# Changing a minibinder against UPF0125 protein EPN65_16100

The target is UPF0125 protein EPN65_16100 from Pseudomonadota, or possibly one domain of it. Its site spans strands, neighbouring loops and an arginine-rich helical tail.

Target sequence: MPDEAIRIQVCYAQRDTQTLLAMNVPPGATIEQAIRCSGVLERHPEINLEQQRVGIFGQLKPLDTPVQAGDRVEIYRPLKADPKEARQRRVAKKRAEGSREGNKWQGRR

Starting binder, 71 residues: MSAAVRRRLAILRQDRREYRRFIRRFERKLRRAKREGRSKEEIEELEEQIDYLELFLESIEREMARLRRQQ

All structures and outcomes here come from computer prediction of the interface, not from measurement. Each step changes the incumbent, the best binder so far.

## Step 1: Q to F at position 49, E to M at position 54

In the binder's second helix, Q49 hydrogen-bonds to the backbone of target G58 and L60, while E54 forms a salt bridge with target R90. What follows when both become hydrophobic?

Result: Predicted affinity decreases sharply, with no reliable pose. Neither replacement can make those polar bonds, a likely cause.

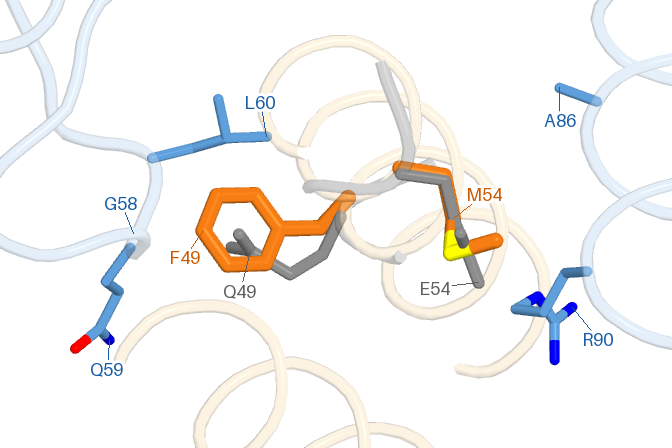
Q to F at 49 and E to M at 54, overlaid on the incumbent's pose, with old side chains gray, new ones orange and target residues including G58, L60 and R90 blue. Only one of the repeated predictions is pictured each time, with dashes for its possible hydrogen bonds; a bond that most other predictions lack is treated as absent in the text.

## Step 2: R to E at position 20, L to V at position 55

Binder R20, in the first helix, has no stable partner; L55, in the second, rests against target R77. How does this pair fare?

Result: The variant comes out far behind in the prediction, its placement uncertain. Valine, shorter and less suited to helices, may be responsible, though the charge reversal could contribute.

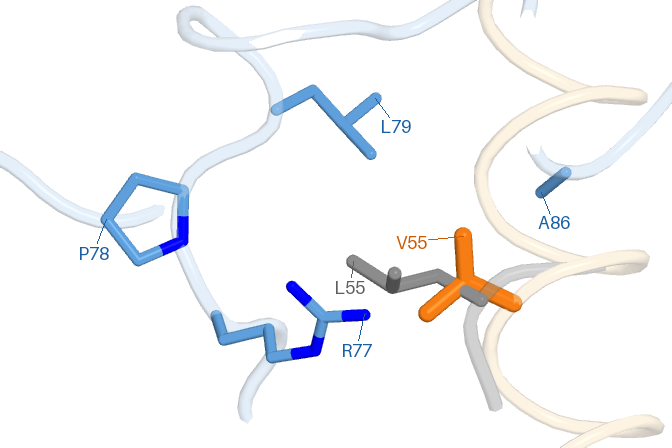
L to V at 55, near target R77 and L79.

## Step 3: Y to F at position 52, F to I at position 56

Binder Y52 lies against target R53, L60, Y76 and L79; F56 covers target C11, A13, E74 and Y76. What does trimming both do?

Result: No dependable pose emerges, and predicted affinity decreases greatly. Losing a hydroxyl and a flat ring probably disturbs this broad contact patch.

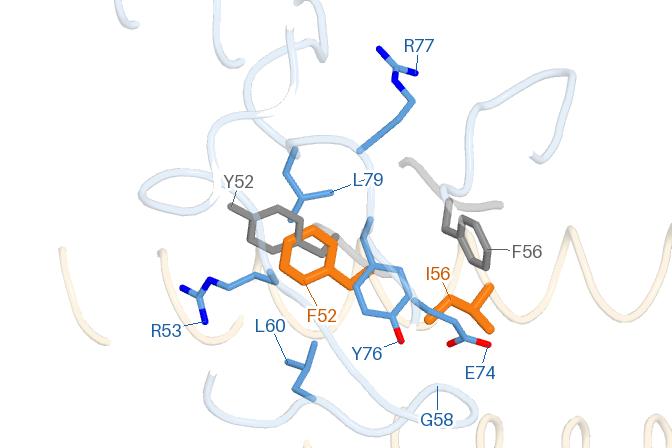
Y to F at 52 and F to I at 56, near target L60 and Y76.

## Step 4: F to H at position 22, S to Q at position 59

Binder F22 leans on target F57, and S59 hydrogen-bonds to target Q14's backbone. How do histidine and glutamine compare?

Result: They come out far behind in the prediction, without settled docking. Histidine may pack less well, or glutamine may crowd the target loop.

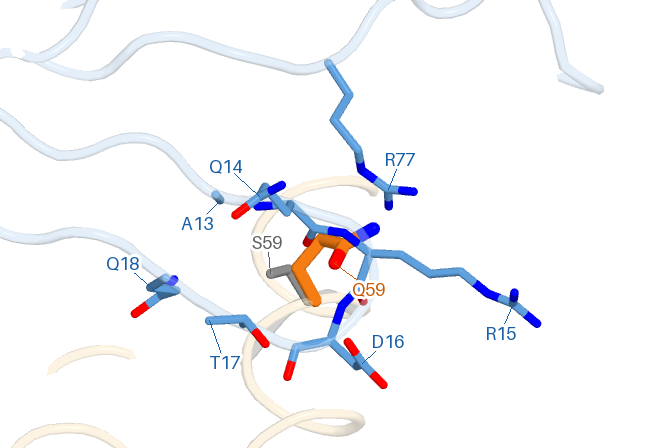
S to Q at 59, overlaid on the incumbent's pose near target Q14 and R15.

## Step 5: L to R at position 55, S to G at position 59

Binder L55 touches target R77, and S59 bonds to target Q14. What happens with arginine and glycine?

Result: Predicted affinity decreases steeply, leaving the pose unresolved. Arginine may be repelled by target R77, while glycine lacks the hydroxyl and can loosen helices.

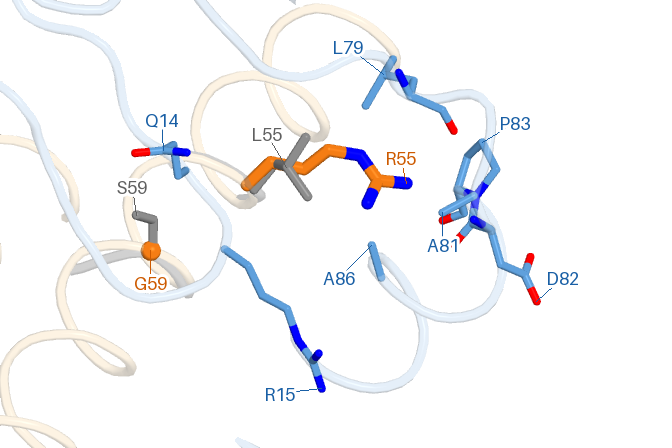
L to R at 55 and S to G at 59, overlaid on the incumbent's pose near target Q14 and L79.

## Step 6: D to L at position 51, L to V at position 55

Binder D51 contacts target L79 and pairs with target R87; L55 meets target R77. Where do these changes lead?

Result: The binder comes out far behind in the prediction and lacks a credible pose. Valine at 55 is again a suspect, alongside the removed charge.

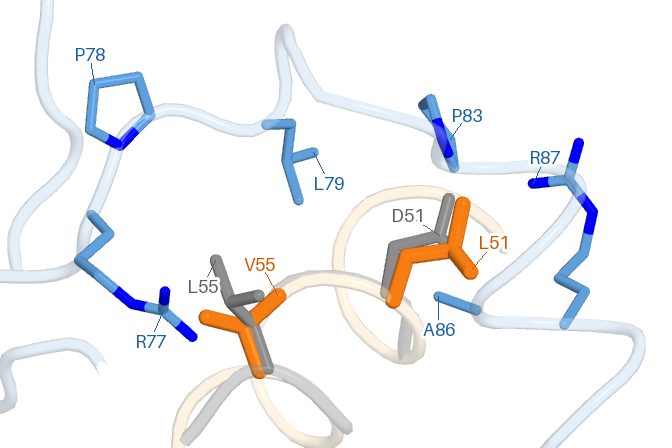
D to L at 51 and L to V at 55, overlaid on the incumbent's pose near target R77 and R87.

## Step 7: E to P at position 48, Y to K at position 52

Binder E48 forms a salt bridge with target R53, which Y52 also touches. What do proline and lysine bring?

Result: Predicted affinity decreases heavily, with docking uncertain. Proline probably distorts the helix, and lysine trades a well-packed ring for positive charge beside an arginine.

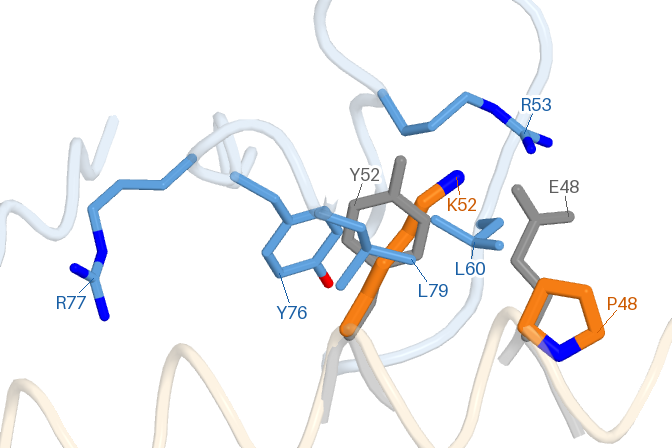
E to P at 48 and Y to K at 52, overlaid on the incumbent's pose near target R53 and Y76.

## Step 8: Y to K at position 19, E to N at position 48

Binder Y19 touches target G58 and hydrogen-bonds to target E74; E48 pairs with target R53. What is the net effect?

Result: Predicted affinity is about level, so the incumbent stays. Binder K19 pairs with target E74 but sits near positive R72, and binder N48 grazes target L60 and L79. New salt bridges, binder E18 to target R72 and binder E45 to target R53, may offset the losses.

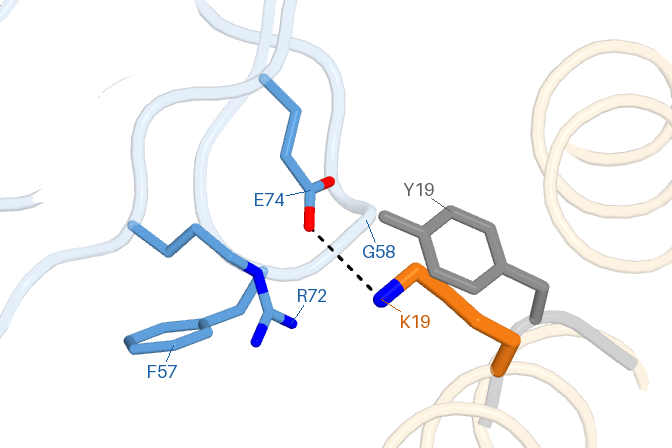
Y to K at 19, near target R72 and E74.

## Step 9: Y to F at position 19, F to Y at position 22

In the binder's first helix, Y19 bonds to target E74 and F22 contacts target F57. What does moving the hydroxyl between them do?

Result: This variant comes out ahead in the prediction and becomes the incumbent. Binder F19 only brushes target R72 and E74, but Y22 covers target F57 and G58, and binder E18 pairs with target R72. These added contacts may outweigh the lost hydrogen bond.

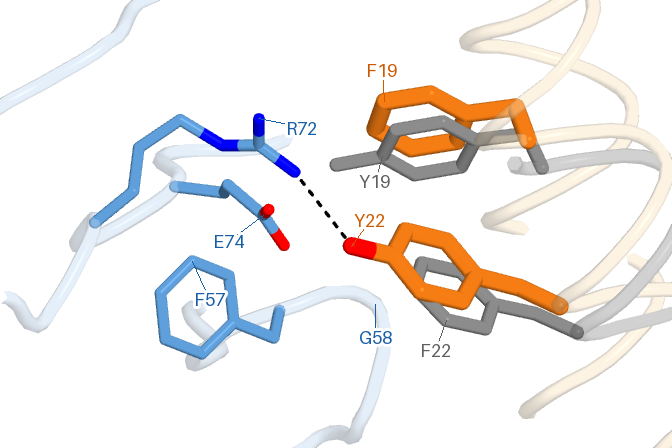
Y to F at 19 and F to Y at 22, near target F57, G58 and E74.

## Step 10: E to L at position 48, Q to N at position 49

Binder E48 pairs with target R53; Q49 touches target Q59 and L60 and bonds to the neighbouring backbone. How do leucine and asparagine fare?

Result: Predicted affinity increases, and both changes are carried forward. Binder L48 packs against target L60, N49 keeps the backbone bonds to target G58 and L60, and binder E45 takes over target R53. The pair seemingly adds hydrophobic contact while preserving polar links.

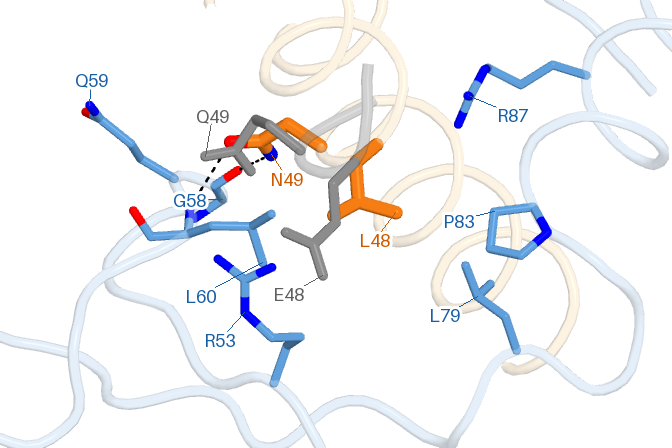
E to L at 48 and Q to N at 49, near target R53, G58 and L60.

## Step 11: E to Y at position 47, E to Q at position 54

In the incumbent, E47 and E54 form salt bridges with target R87 and R90 respectively. What does neutralizing both do?

Result: No trustworthy pose remains, and the variant comes out far behind in the prediction. The target's basic tail probably favors acidic partners.

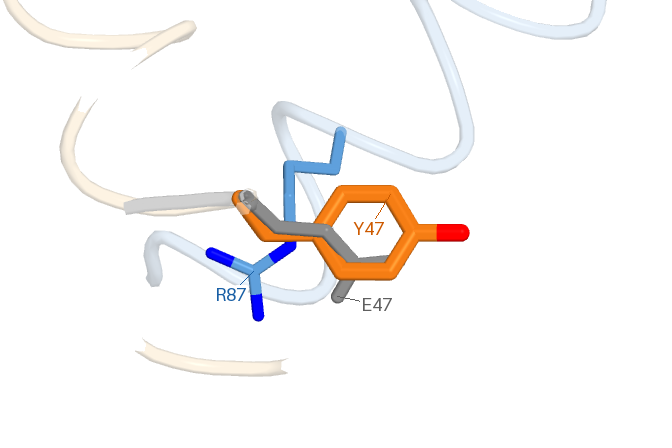
E to Y at 47, overlaid on the incumbent's pose beside target R87.

## Step 12: E to Q at position 47, N to Q at position 49

Binder E47 pairs with target R87, and N49 bonds to the backbone of target G58 and L60. What about glutamine at both?

Result: Predicted affinity decreases greatly. Binder Q49 keeps those bonds, but Q47 finds no lasting partner. Binder E27, L48 and D51 lose target K94, L60 and R90 respectively, suggesting a wider shift.

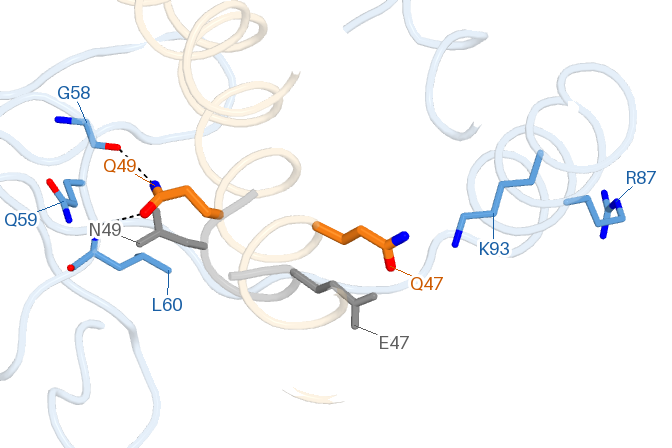
E to Q at 47 and N to Q at 49, near target L60 and R87.

## Step 13: E to K at position 54, S to G at position 59

Binder E54 pairs with target R90, and S59 bonds to target Q14. How do lysine and glycine compare?

Result: They come out far behind in the prediction. Binder G59 bonds through its backbone to target Q18 and F56 gains target E74, but K54 is unpartnered. Binder E27, E45 and E47 also lose contacts. Repulsion from the target's tail may contribute.

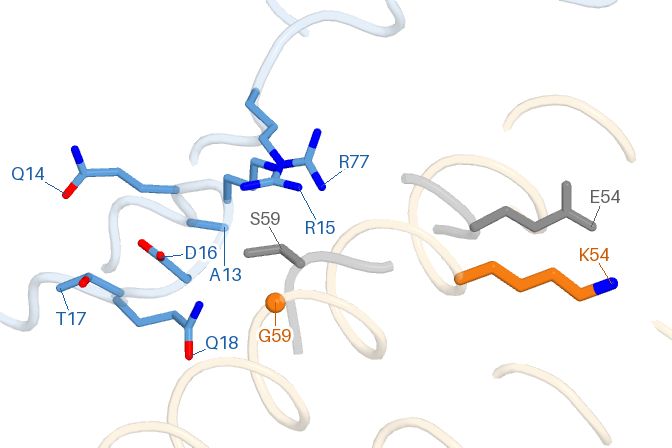
E to K at 54 and S to G at 59, near target Q14 and Q18.

## Step 14: N to D at position 49, D to A at position 51

Binder N49 bonds to target backbone, while D51 now pairs with target R87 and R90. What does relocating the acid do?

Result: Predicted affinity decreases sharply, with no firm pose. Aspartate lacks asparagine's hydrogen-bond donor and alanine cannot form salt bridges; either could matter.

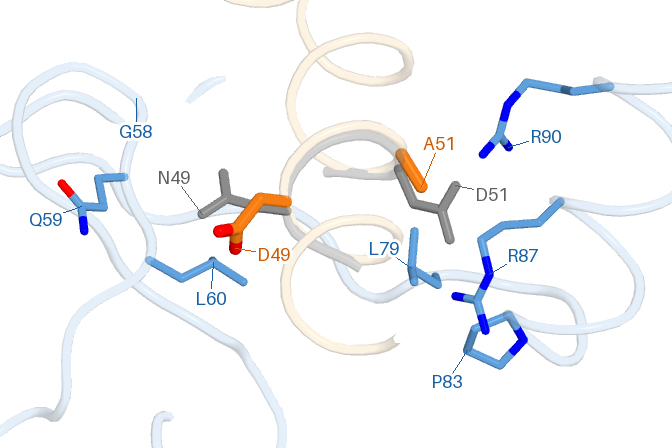
N to D at 49 and D to A at 51, overlaid on the incumbent's pose near target G58, R87 and R90.

## Step 15: Y to F at position 22, E to K at position 54

Binder Y22 covers target F57 and G58 and now hydrogen-bonds to target R72; E54 pairs with target R90. What follows?

Result: The variant comes out far behind in the prediction, its docking unresolved. Lysine at 54 again seems a likely cause, though the missing hydroxyl may add to it.

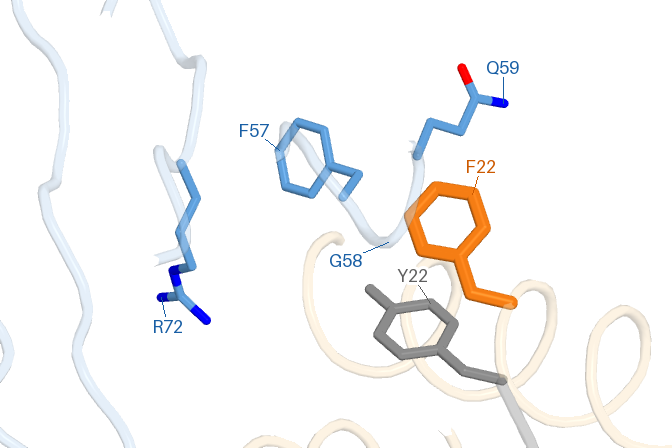
Y to F at 22, near target F57 and R72.

## Step 16: D to L at position 15, F to I at position 26

In the binder's first helix, D15 no longer has a stable partner, and F26 rests on target Q59. What do two aliphatic residues do?

Result: Predicted affinity increases, giving a new incumbent. Binder L15 and I26 merely skim target R72 and G58, which explains little. Binder F19 gains target E74 and L53 gains target Y76, while L48 leaves target L60, so the helices may settle differently.

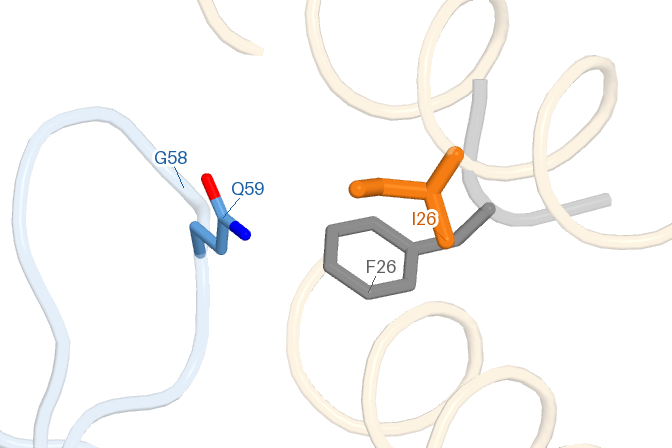
F to I at 26, near target G58 and Q59.

## Step 17: E to Q at position 47, L to R at position 55

Binder E47 now lacks a consistent contact, while L55 still meets target R77. How does this combination fare?

Result: Predicted affinity decreases steeply, without a reliable pose. Arginine among target arginines is again a plausible cause, though both changes have appeared in earlier losses.

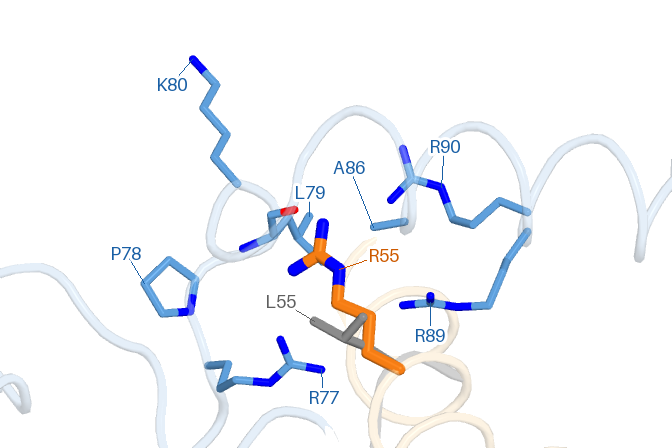
L to R at 55, overlaid on the incumbent's pose near target R77 and R90.

## The overall best

The step 16 design, carrying the changes from steps 9, 10 and 16, comes out far ahead of the start in the prediction, with a confidently modelled interface.

Final sequence: MSAAVRRRLAILRQLRREFRRYIRRIERKLRRAKREGRSKEEIEELELNIDYLELFLESIEREMARLRRQQ

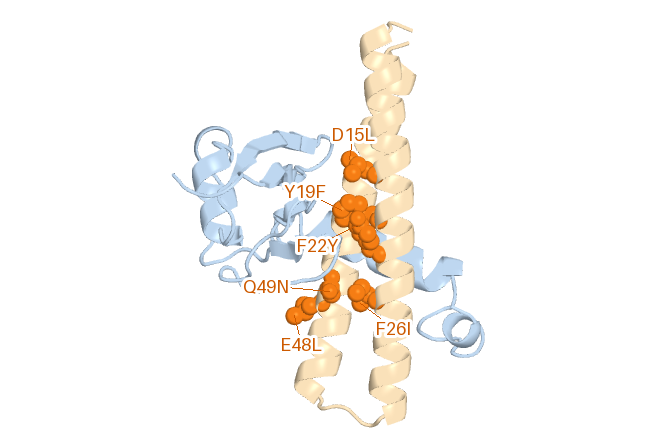
The final complex, with the target pale blue, the binder pale orange and changed side chains as orange spheres.

## What this target wants

Changes always come in pairs, so individual preferences are inferences. The predictions favor a second-helix core of aromatic Y52 and F56 around target Y76, with leucines at binder positions 48, 53 and 55. They favor a neutral amide, N49, bonding to the target's G58 and L60 backbone, and small, polar S59 at the target's Q14 loop. Binder R62, E63 and R66, never varied, also contact that loop.

On the first helix, they favor F19 against target E74 and Y22 against target F57, with aliphatic residues at 15 and 26. Binder E18 and E45 supply acidic partners for target R72 and R53.

They also favor keeping binder E47, D51 and E54 acidic, although their salt bridges to the target's tail are absent from the final model. The predictions argue against positive charge at binder positions 52, 54 and 55, valine at 55, trimming the core aromatics, and proline or glycine in the second helix.